# Nanobody replacements against regulatory protein GemA

Target, regulatory protein GemA: MNRRNLDLSKIHIAKKDLGMDDDTYRALLVRVTGVRSAKDLTPKQVGQVLAEFTRLGWQPSKVKAKGRKAPAPVPDRAKLIAKVEAFLAEAKRPWEYVDAMAKRMFKVERAEWLDPVQLHKMVAALTYDARRNGRPER

Starting nanobody binder, numbered sequentially along the chain: QVKLEESGGGLVQAGGSLRLSCAASGSTSSIISMGWFRQAPGKEREFVADISVESGDPYYADSVKGRFTIYRDNYKNTVYLQMNSLKPEDTAVYYCNAWDYEELKDYWGQGTQVTVSS

A model of the two together, with the target as the first chain:
């Protein structure tokens, strides 16, 4: 369907604009929709994925909007969120794990509500935790 | 418990440079980041820069990007802040900060004064 191809193109554009690697992207799809491939998304799930990209700092009207002024660059927050997604995917843990960490560390209910400094510390915590739980010193 | 000892503050003319040092001692094995905050008279303490202990990845406040560099000694629990192109608005007490993941708390140094004259 031509509409399906348009929906998949929007997801590809958002992934590219955010600088998201494939592993991080797949982790996002699984977390938000439960499926690993964009081709398996329903129209409702496409909207959920695009909404999540927007929460990560993607602003399609700011990058290539026709007839609109160019927006600000993609913020550093998207890169940090992508790192969190990669850690969760590798550890096979749900997003709620990071929400629990954010609540313990900073009293912030949702990890996506962390400010950039807190989010940087979250990535440091996930790196420390992965070393301690998954890999002894080589 | 962690003890943070700062050094390197002082008086410098606008456009000049200073390097701050912060040495951490004590039970430092679960410190996951170290960094700097600053507080000018009558203002709230504000973030300056942070560095991840494990990865060495830095993060900067917008106001200091391109002028300040945070880095860590590979063999010591010491973090440095190289401050270049200093401006009068950089005048503040600079505090070293360390975050302990297991205790879920910040540690703070005593502060070191940086004064930038015009």
């Amino acid at each position: 369907m031509n509409r399906r191809n348009l929906d998949l193109s929007k997801i590809h554009i958002a992934k590219k604009d955010l600088g998201m690697d494939d592993d991080t992207y797949r982790a996002l799809l699984v977390r938000v929709t439960g499926v690993r491939s964009a081709k398996d998304l329903t129209p409702k799930q496409v909207g959920q994925v695009l909404a999540e990209f927007t929460r990560l700092g993607w602003q399609p009207s700011k990058v290539k909007a026709k007839g609109r002024k160019a927006p600000a660059p993609v913020p550093d927050r998207a890169k940090l969120i992508a790192k969190v997604e990669a850690f969760l995917a590798e550890a096979k843990r749900p997003w709620e794990y990071v929400d629990a960490m954010a609540k313990r560390m900073f009293k912030v209910e949702r990890a996506e509500w962390l400010d950039p400094v807190q989010l940087h510390k979250m990535v440091a915590a996930l790196t420390y935790d992965a070393r301690r739980n998954g890999r002894p010193e080589r | 418990q962690v003890k943070l000892e700062e050094s390197g503050g002082g008086l410098v003319q606008a456009g000049g440079s200073l390097r701050l040092s912060c040495a951490a001692s004590g039970s430092t094995s679960s410190i996951i980041s170290m960094g700097w905050f600053r507080q000018a008279p009558g203002k709230e303490r504000e973030f300056v820069a942070d560095i991840s202990v494990e990865s060495g990845d830095p993060y900067y406040a917008d106001s200091v990007k391109g002028r300040f560099t945070i880095y860590r000694d590979n063999y010591k629990n010491t973090v440095y802040l190289q401050m270049n192109s200093l401006k009068p608005e950089d005048t503040a007490v600079y505090y070293c900060n360390a975050w302990d993941y297991e205790e879920l708390k910040d540690y703070w140094g005593q502060g070191t004064q940086v004064t930038v004259s015009s």

Every structure and binding outcome here comes from prediction rather than measurement.

## S29->G and I32->N

With S29->G and I32->N in the binder's CDR1, predicted affinity falls far below that of the starting design, which remains the running best. S29 only grazes target Y128, but I32 packs against target A124, A125 and Y128. The candidate has no reliable pose. Polar asparagine plausibly suits that nonpolar patch poorly, though glycine could also loosen the loop.

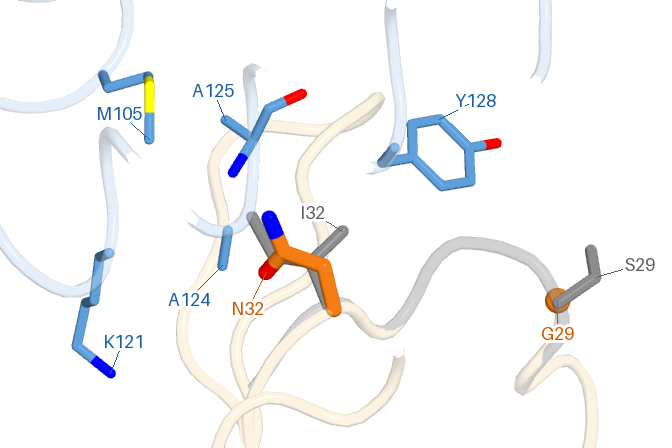
I32->N and S29->G are overlaid on the earlier pose near target A124, A125 and Y128, with old side chains gray, new ones orange and target residues blue. Only one of the repeated predictions is pictured each time, with dashes for its possible hydrogen bonds; a bond that most other predictions lack is treated as absent in the text.

## I32->F, E54->D and Y101->T

The short version for I32->F, E54->D and Y101->T: likely much worse binding. Besides I32, this alters E54 in CDR2, which forms a salt bridge with target R131, and Y101 in CDR3, which lies against target M101, M105, A125 and Y128. No dependable pose emerges, and the three effects cannot be separated.

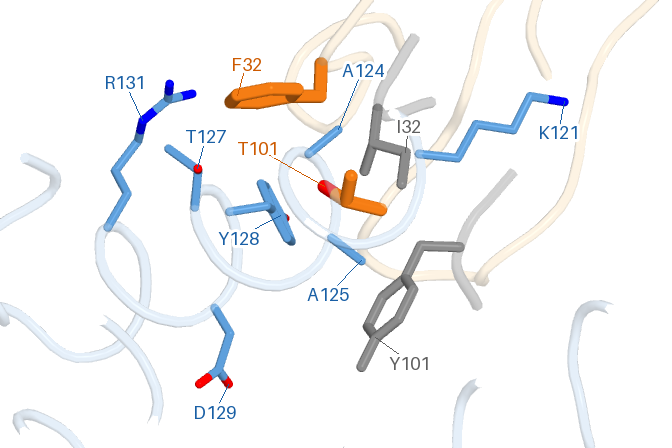
Y101->T and I32->F are shown near target A124, A125, Y128 and D129.

## S29->N, I32->L and D57->I

Together, S29->N, I32->L and D57->I likely make the binder looser than the running best. Leucine keeps position 32 hydrophobic but branches differently. In CDR2, isoleucine cannot reproduce D57's salt bridge to target K83. Either could matter, but the pose is too uncertain to tell.

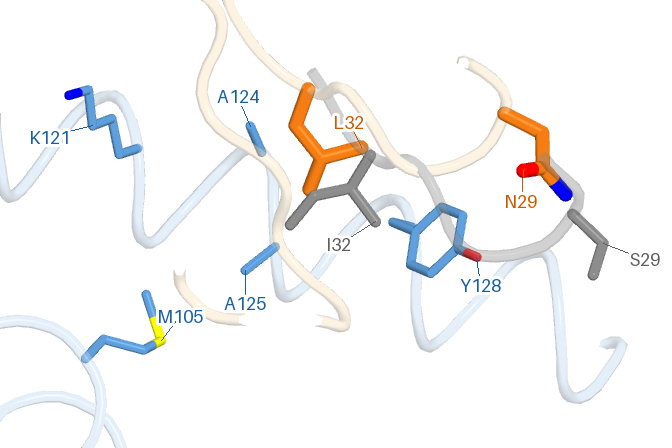
I32->L and S29->N are shown near target A124, A125 and Y128.

## D50->S and I51->N

Summary for D50->S and I51->N in CDR2: a neutral change in predicted binding. D50 forms a salt bridge with target K121, whereas serine hydrogen-bonds to target H120. K121 loses its hydrogen bond to binder S33 but pairs with binder D106, which may compensate. Position 51 stays marginal, and the running best stands.

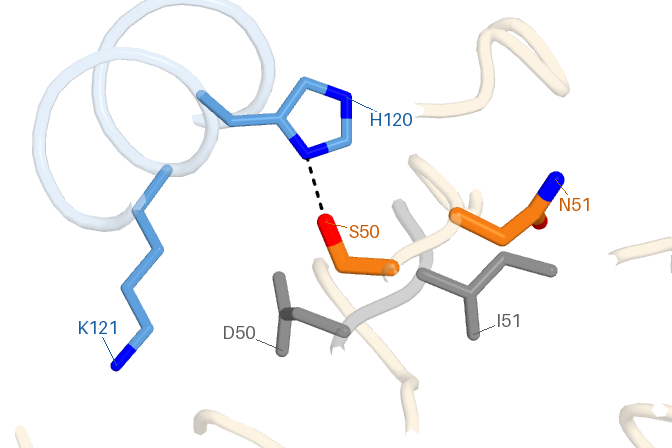
D50->S and I51->N are shown with target H120 and K121.

## D50->L and P58->T

Introduced into CDR2 of the running best, D50->L and P58->T produce a predicted gain in binding, and both are carried forward. Leucine packs against target V117 and H120, while T58 gives up proline's faint touch on H120. Binder D106 again takes over K121, and Y101 gains a hydrogen bond to target D129, although Y59 loses V117 and H120. The previous candidate had the D106 bridge without improving, so leucine's nonpolar packing is a plausible, though unisolated, contributor.

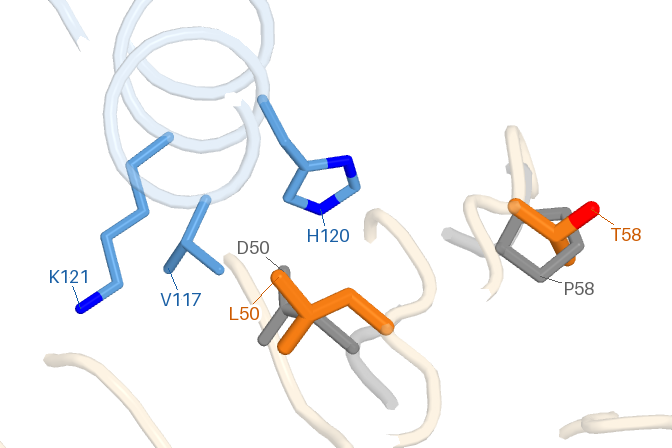
D50->L and P58->T are shown with target V117, H120 and K121.

## I51->H

With I51->H in CDR2, predicted affinity roughly matches the running best. Isoleucine only brushes target H120, and histidine finds no lasting partner. Small gains and losses nearby appear to cancel, suggesting that this position contributes little directly. The replacement is not kept.

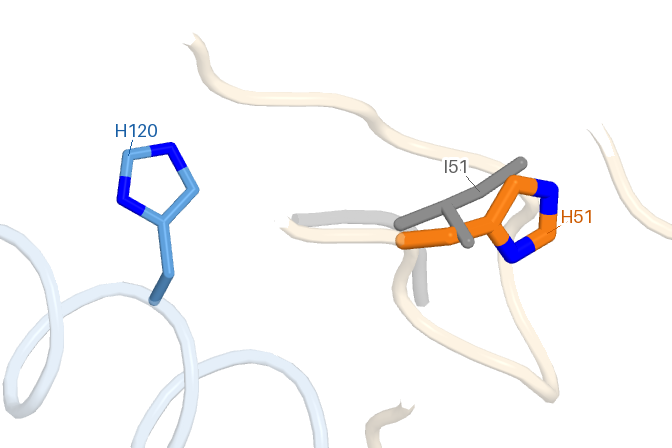
I51->H is shown with target H120.

## S30->W, S33->L and I51->K

The short version for S30->W, S33->L and I51->K: likely better binding. The two CDR1 serines scarcely reach the target, whereas W30 packs against its Y128 and L33 against its H120 and K121. K51 makes no steady contact. The added nonpolar surface probably outweighs the lost salt bridge between binder E102 and target R132, though no replacement is tested alone. All three join the running best.

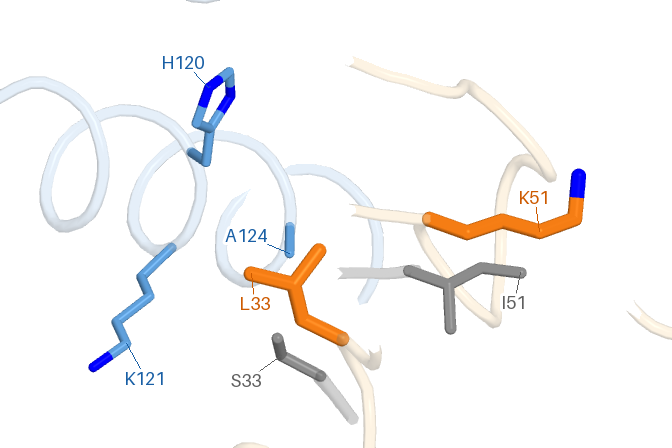
S33->L and I51->K are shown with target H120, K121 and A124.

## W30->Y and I32->Y

The pair W30->Y and I32->Y likely makes the binder far looser than the running best. Both original CDR1 residues rest on target Y128, and the candidate yields no trustworthy pose. Position 30 stays aromatic, so suspicion falls more on position 32, where a ring may not fit beside target A124 and A125.

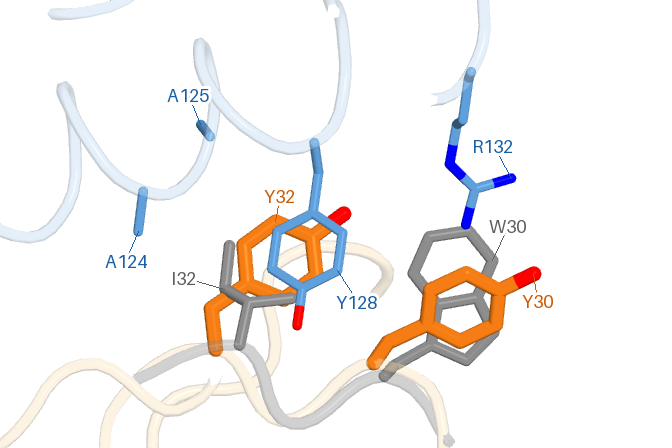
I32->Y and W30->Y are shown near target A124, A125 and Y128.

## E54->P

Summary for E54->P in CDR2: a predicted improvement, which is carried forward. Glutamate packs against target Y128 and R131 and forms a salt bridge with the latter. Proline surrenders that bridge, keeps the backbone hydrogen bond to R131, and nestles against target A124, T127 and Y128. Exposed salt bridges often contribute little because water competes for both charges, so a compact ring that also stiffens the loop may be worth more.

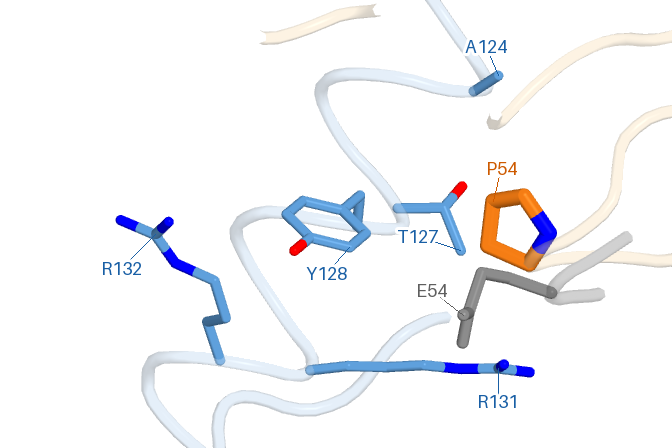
E54->P is shown with target A124, T127, Y128 and R131.

## L50->P, P54->A and D106->Y

Introduced into the running best, L50->P, P54->A and D106->Y produce a large predicted loss in binding. No reliable pose remains. Proline could distort the strand that holds L50 against target V117 and H120, alanine offers less surface than P54, and tyrosine removes the CDR3 charge that pairs with target K121. Any of these could be responsible.

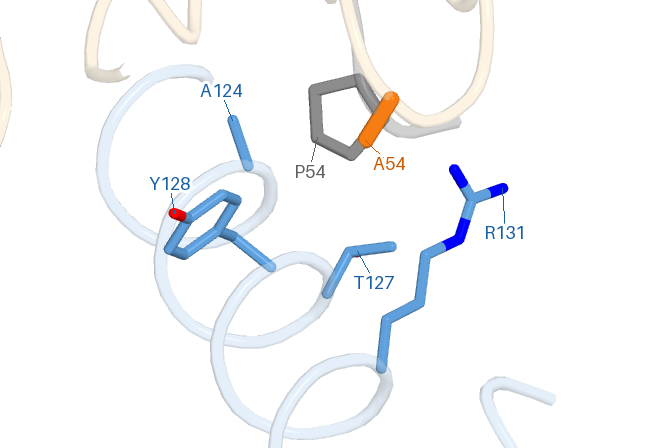
P54->A is overlaid on the earlier pose beside target A124, T127, Y128 and R131.

## L33->R, S52->K and Y59->E

With L33->R, S52->K and Y59->E, predicted affinity drops far below the running best. L33 packs against target H120 and K121, while in CDR2, S52 skims target A124 and Y59 covers target P116 and H120. The pose becomes uncertain, but repulsion near K121 and lost aromatic packing are reasonable explanations.

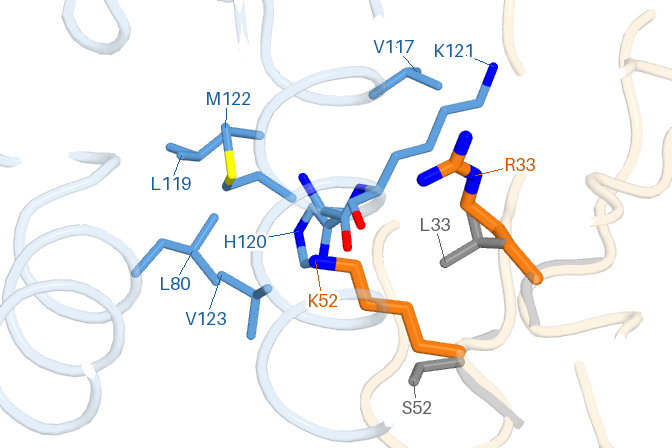
L33->R and S52->K are overlaid on the earlier pose near target H120 and K121.

## I32->W

The short version for I32->W in CDR1: likely much worse binding. Isoleucine's fit against target A124, A125 and Y128 gives way to no dependable pose at all. This candidate isolates position 32, and tryptophan is probably too bulky for it. Earlier losses involving smaller residues hint that shape matters too, although those came with other replacements.

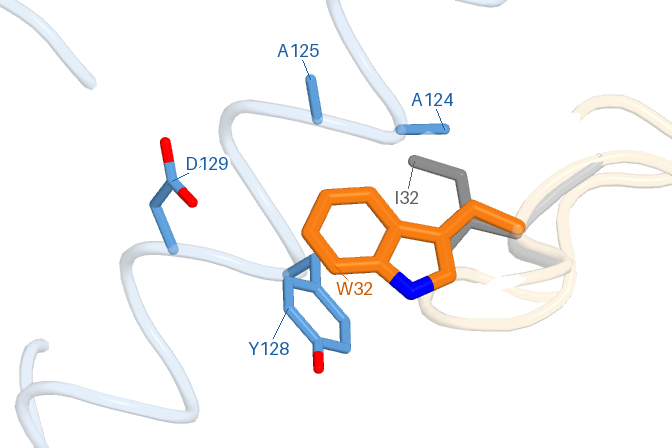
I32->W is overlaid on the earlier pose beside target A124, A125 and Y128.

## W30->F and T58->N

Together, W30->F and T58->N likely leave the binder neither tighter nor looser than the running best, which stands. Phenylalanine packs against target Y128 as tryptophan does, suggesting that a smaller ring can serve in this part of CDR1. N58 has no steady contact, and T58 has little to lose.

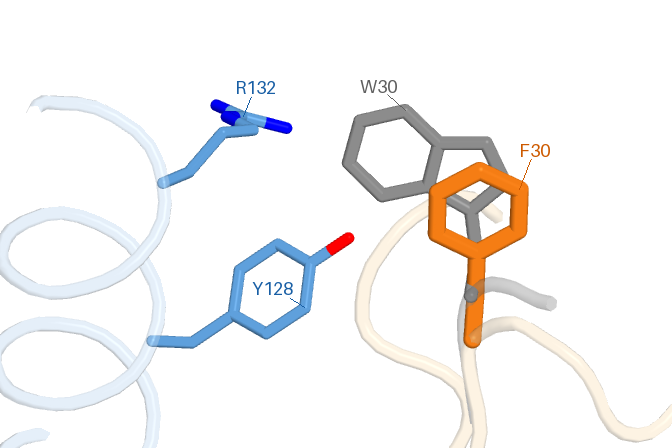
W30->F is shown with target Y128 and R132.

## L50->W and Y59->N

Summary for L50->W and Y59->N in CDR2: a predicted setback. Tryptophan retains target V117 and H120 and also reaches K121. Asparagine hydrogen-bonds to H120 but loses tyrosine's packing on target P116. Binder P54 also loses target A124, so the extra bulk may disturb the fit, or the missing tyrosine ring may be the cost.

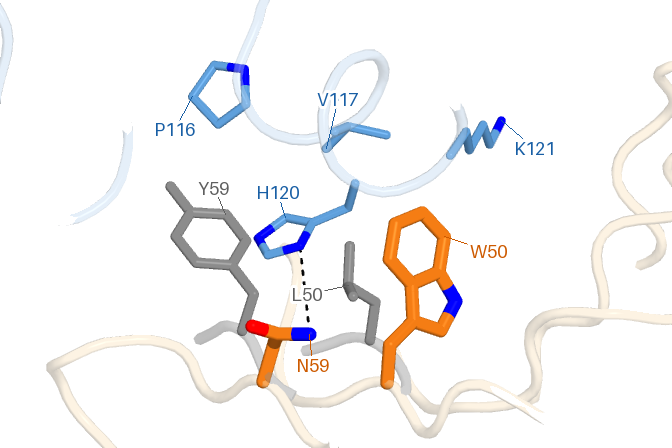
L50->W and Y59->N are shown with target P116, V117, H120 and K121.

## L50->D, P54->R and S55->D

Introduced into CDR2 of the running best, L50->D, P54->R and S55->D produce a large predicted loss in binding. The pose shifts. D50 hydrogen-bonds to target H120 but loses V117, and R54 leaves target A124 and T127 while bringing positive charge close to target R131. D55 turns a faint contact with T127 into a hydrogen bond, apparently too little to offset the lost packing and likely repulsion.

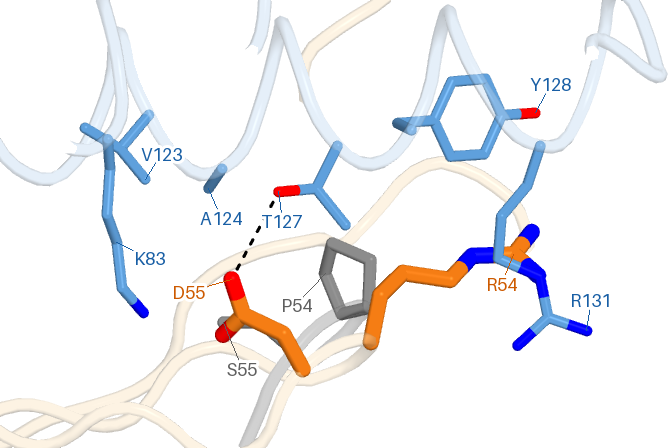
P54->R and S55->D are shown with target A124, T127, Y128 and R131.

## Y101->R

With Y101->R in CDR3, predicted affinity decreases relative to the running best. Tyrosine packs against target M105, A125, Y128 and D129 and hydrogen-bonds to D129. Arginine forms a salt bridge with D129 and keeps Y128, but loses M105 and A125. The ring's broad packing seems more valuable than the charge pair.

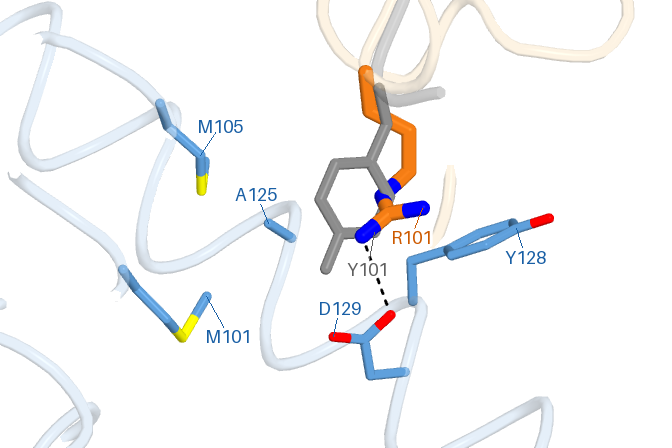
Y101->R is shown with target M105, A125, Y128 and D129.

## Y59->R and D106->W

The pair Y59->R and D106->W likely makes the binder far looser than the running best. It removes both the CDR2 ring on target P116 and H120 and the CDR3 salt bridge to target K121, leaving no credible pose. Every candidate altering either binder position fares worse, but none tests one alone.

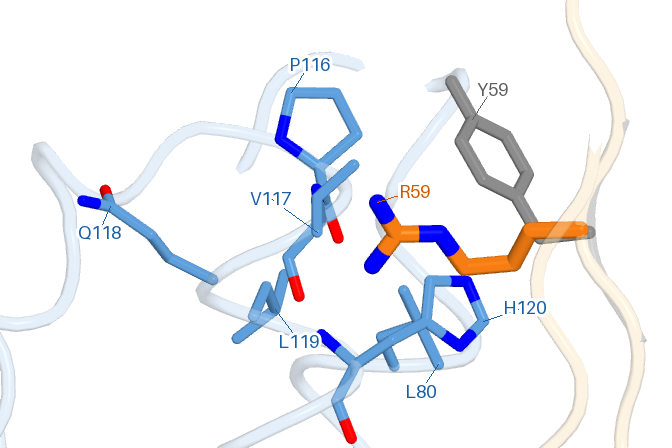
Y59->R is overlaid on the earlier pose near target P116, V117 and H120.

## The overall best design

The best design carries S30->W, S33->L, D50->L, I51->K, E54->P and P58->T. It is predicted to bind far better than the start, with moderate confidence in the modelled interface.

Final sequence: QVKLEESGGGLVQAGGSLRLSCAASGSTSWIILMGWFRQAPGKEREFVALKSVPSGDTYYADSVKGRFTIYRDNYKNTVYLQMNSLKPEDTAVYYCNAWDYEELKDYWGQGTQVTVSS

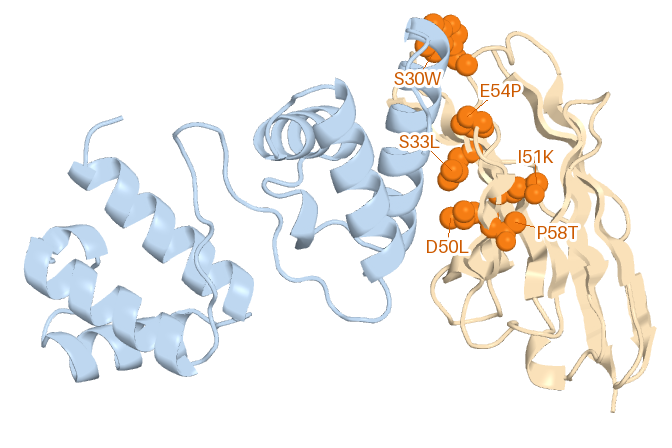
The whole final complex shows the target in pale blue, the binder in pale orange and side chains that differ from the start as orange spheres.

## What GemA wants from a binder

The predictions favor close nonpolar packing along the target's helical surface from P116 to R131. Around target A124, A125 and Y128, they favor isoleucine at binder position 32, proline at 54 and tyrosine at 101, with an aromatic ring at 30 resting on Y128. Around target P116, V117, H120 and K121, they favor leucines at 33 and 50 alongside framework F47 and Y59. Binder W99 and L104 cover target M105, though neither is varied.

The retained polar contacts include binder D57 with target K83, D106 with K121, and Y101 with D129. Binder positions 51 and 58 appear tolerant.

The predictions argue against bulky rings at binder position 32, positive charges near target K121 or R131, and trading well-fitted packing for a single hydrogen bond or salt bridge.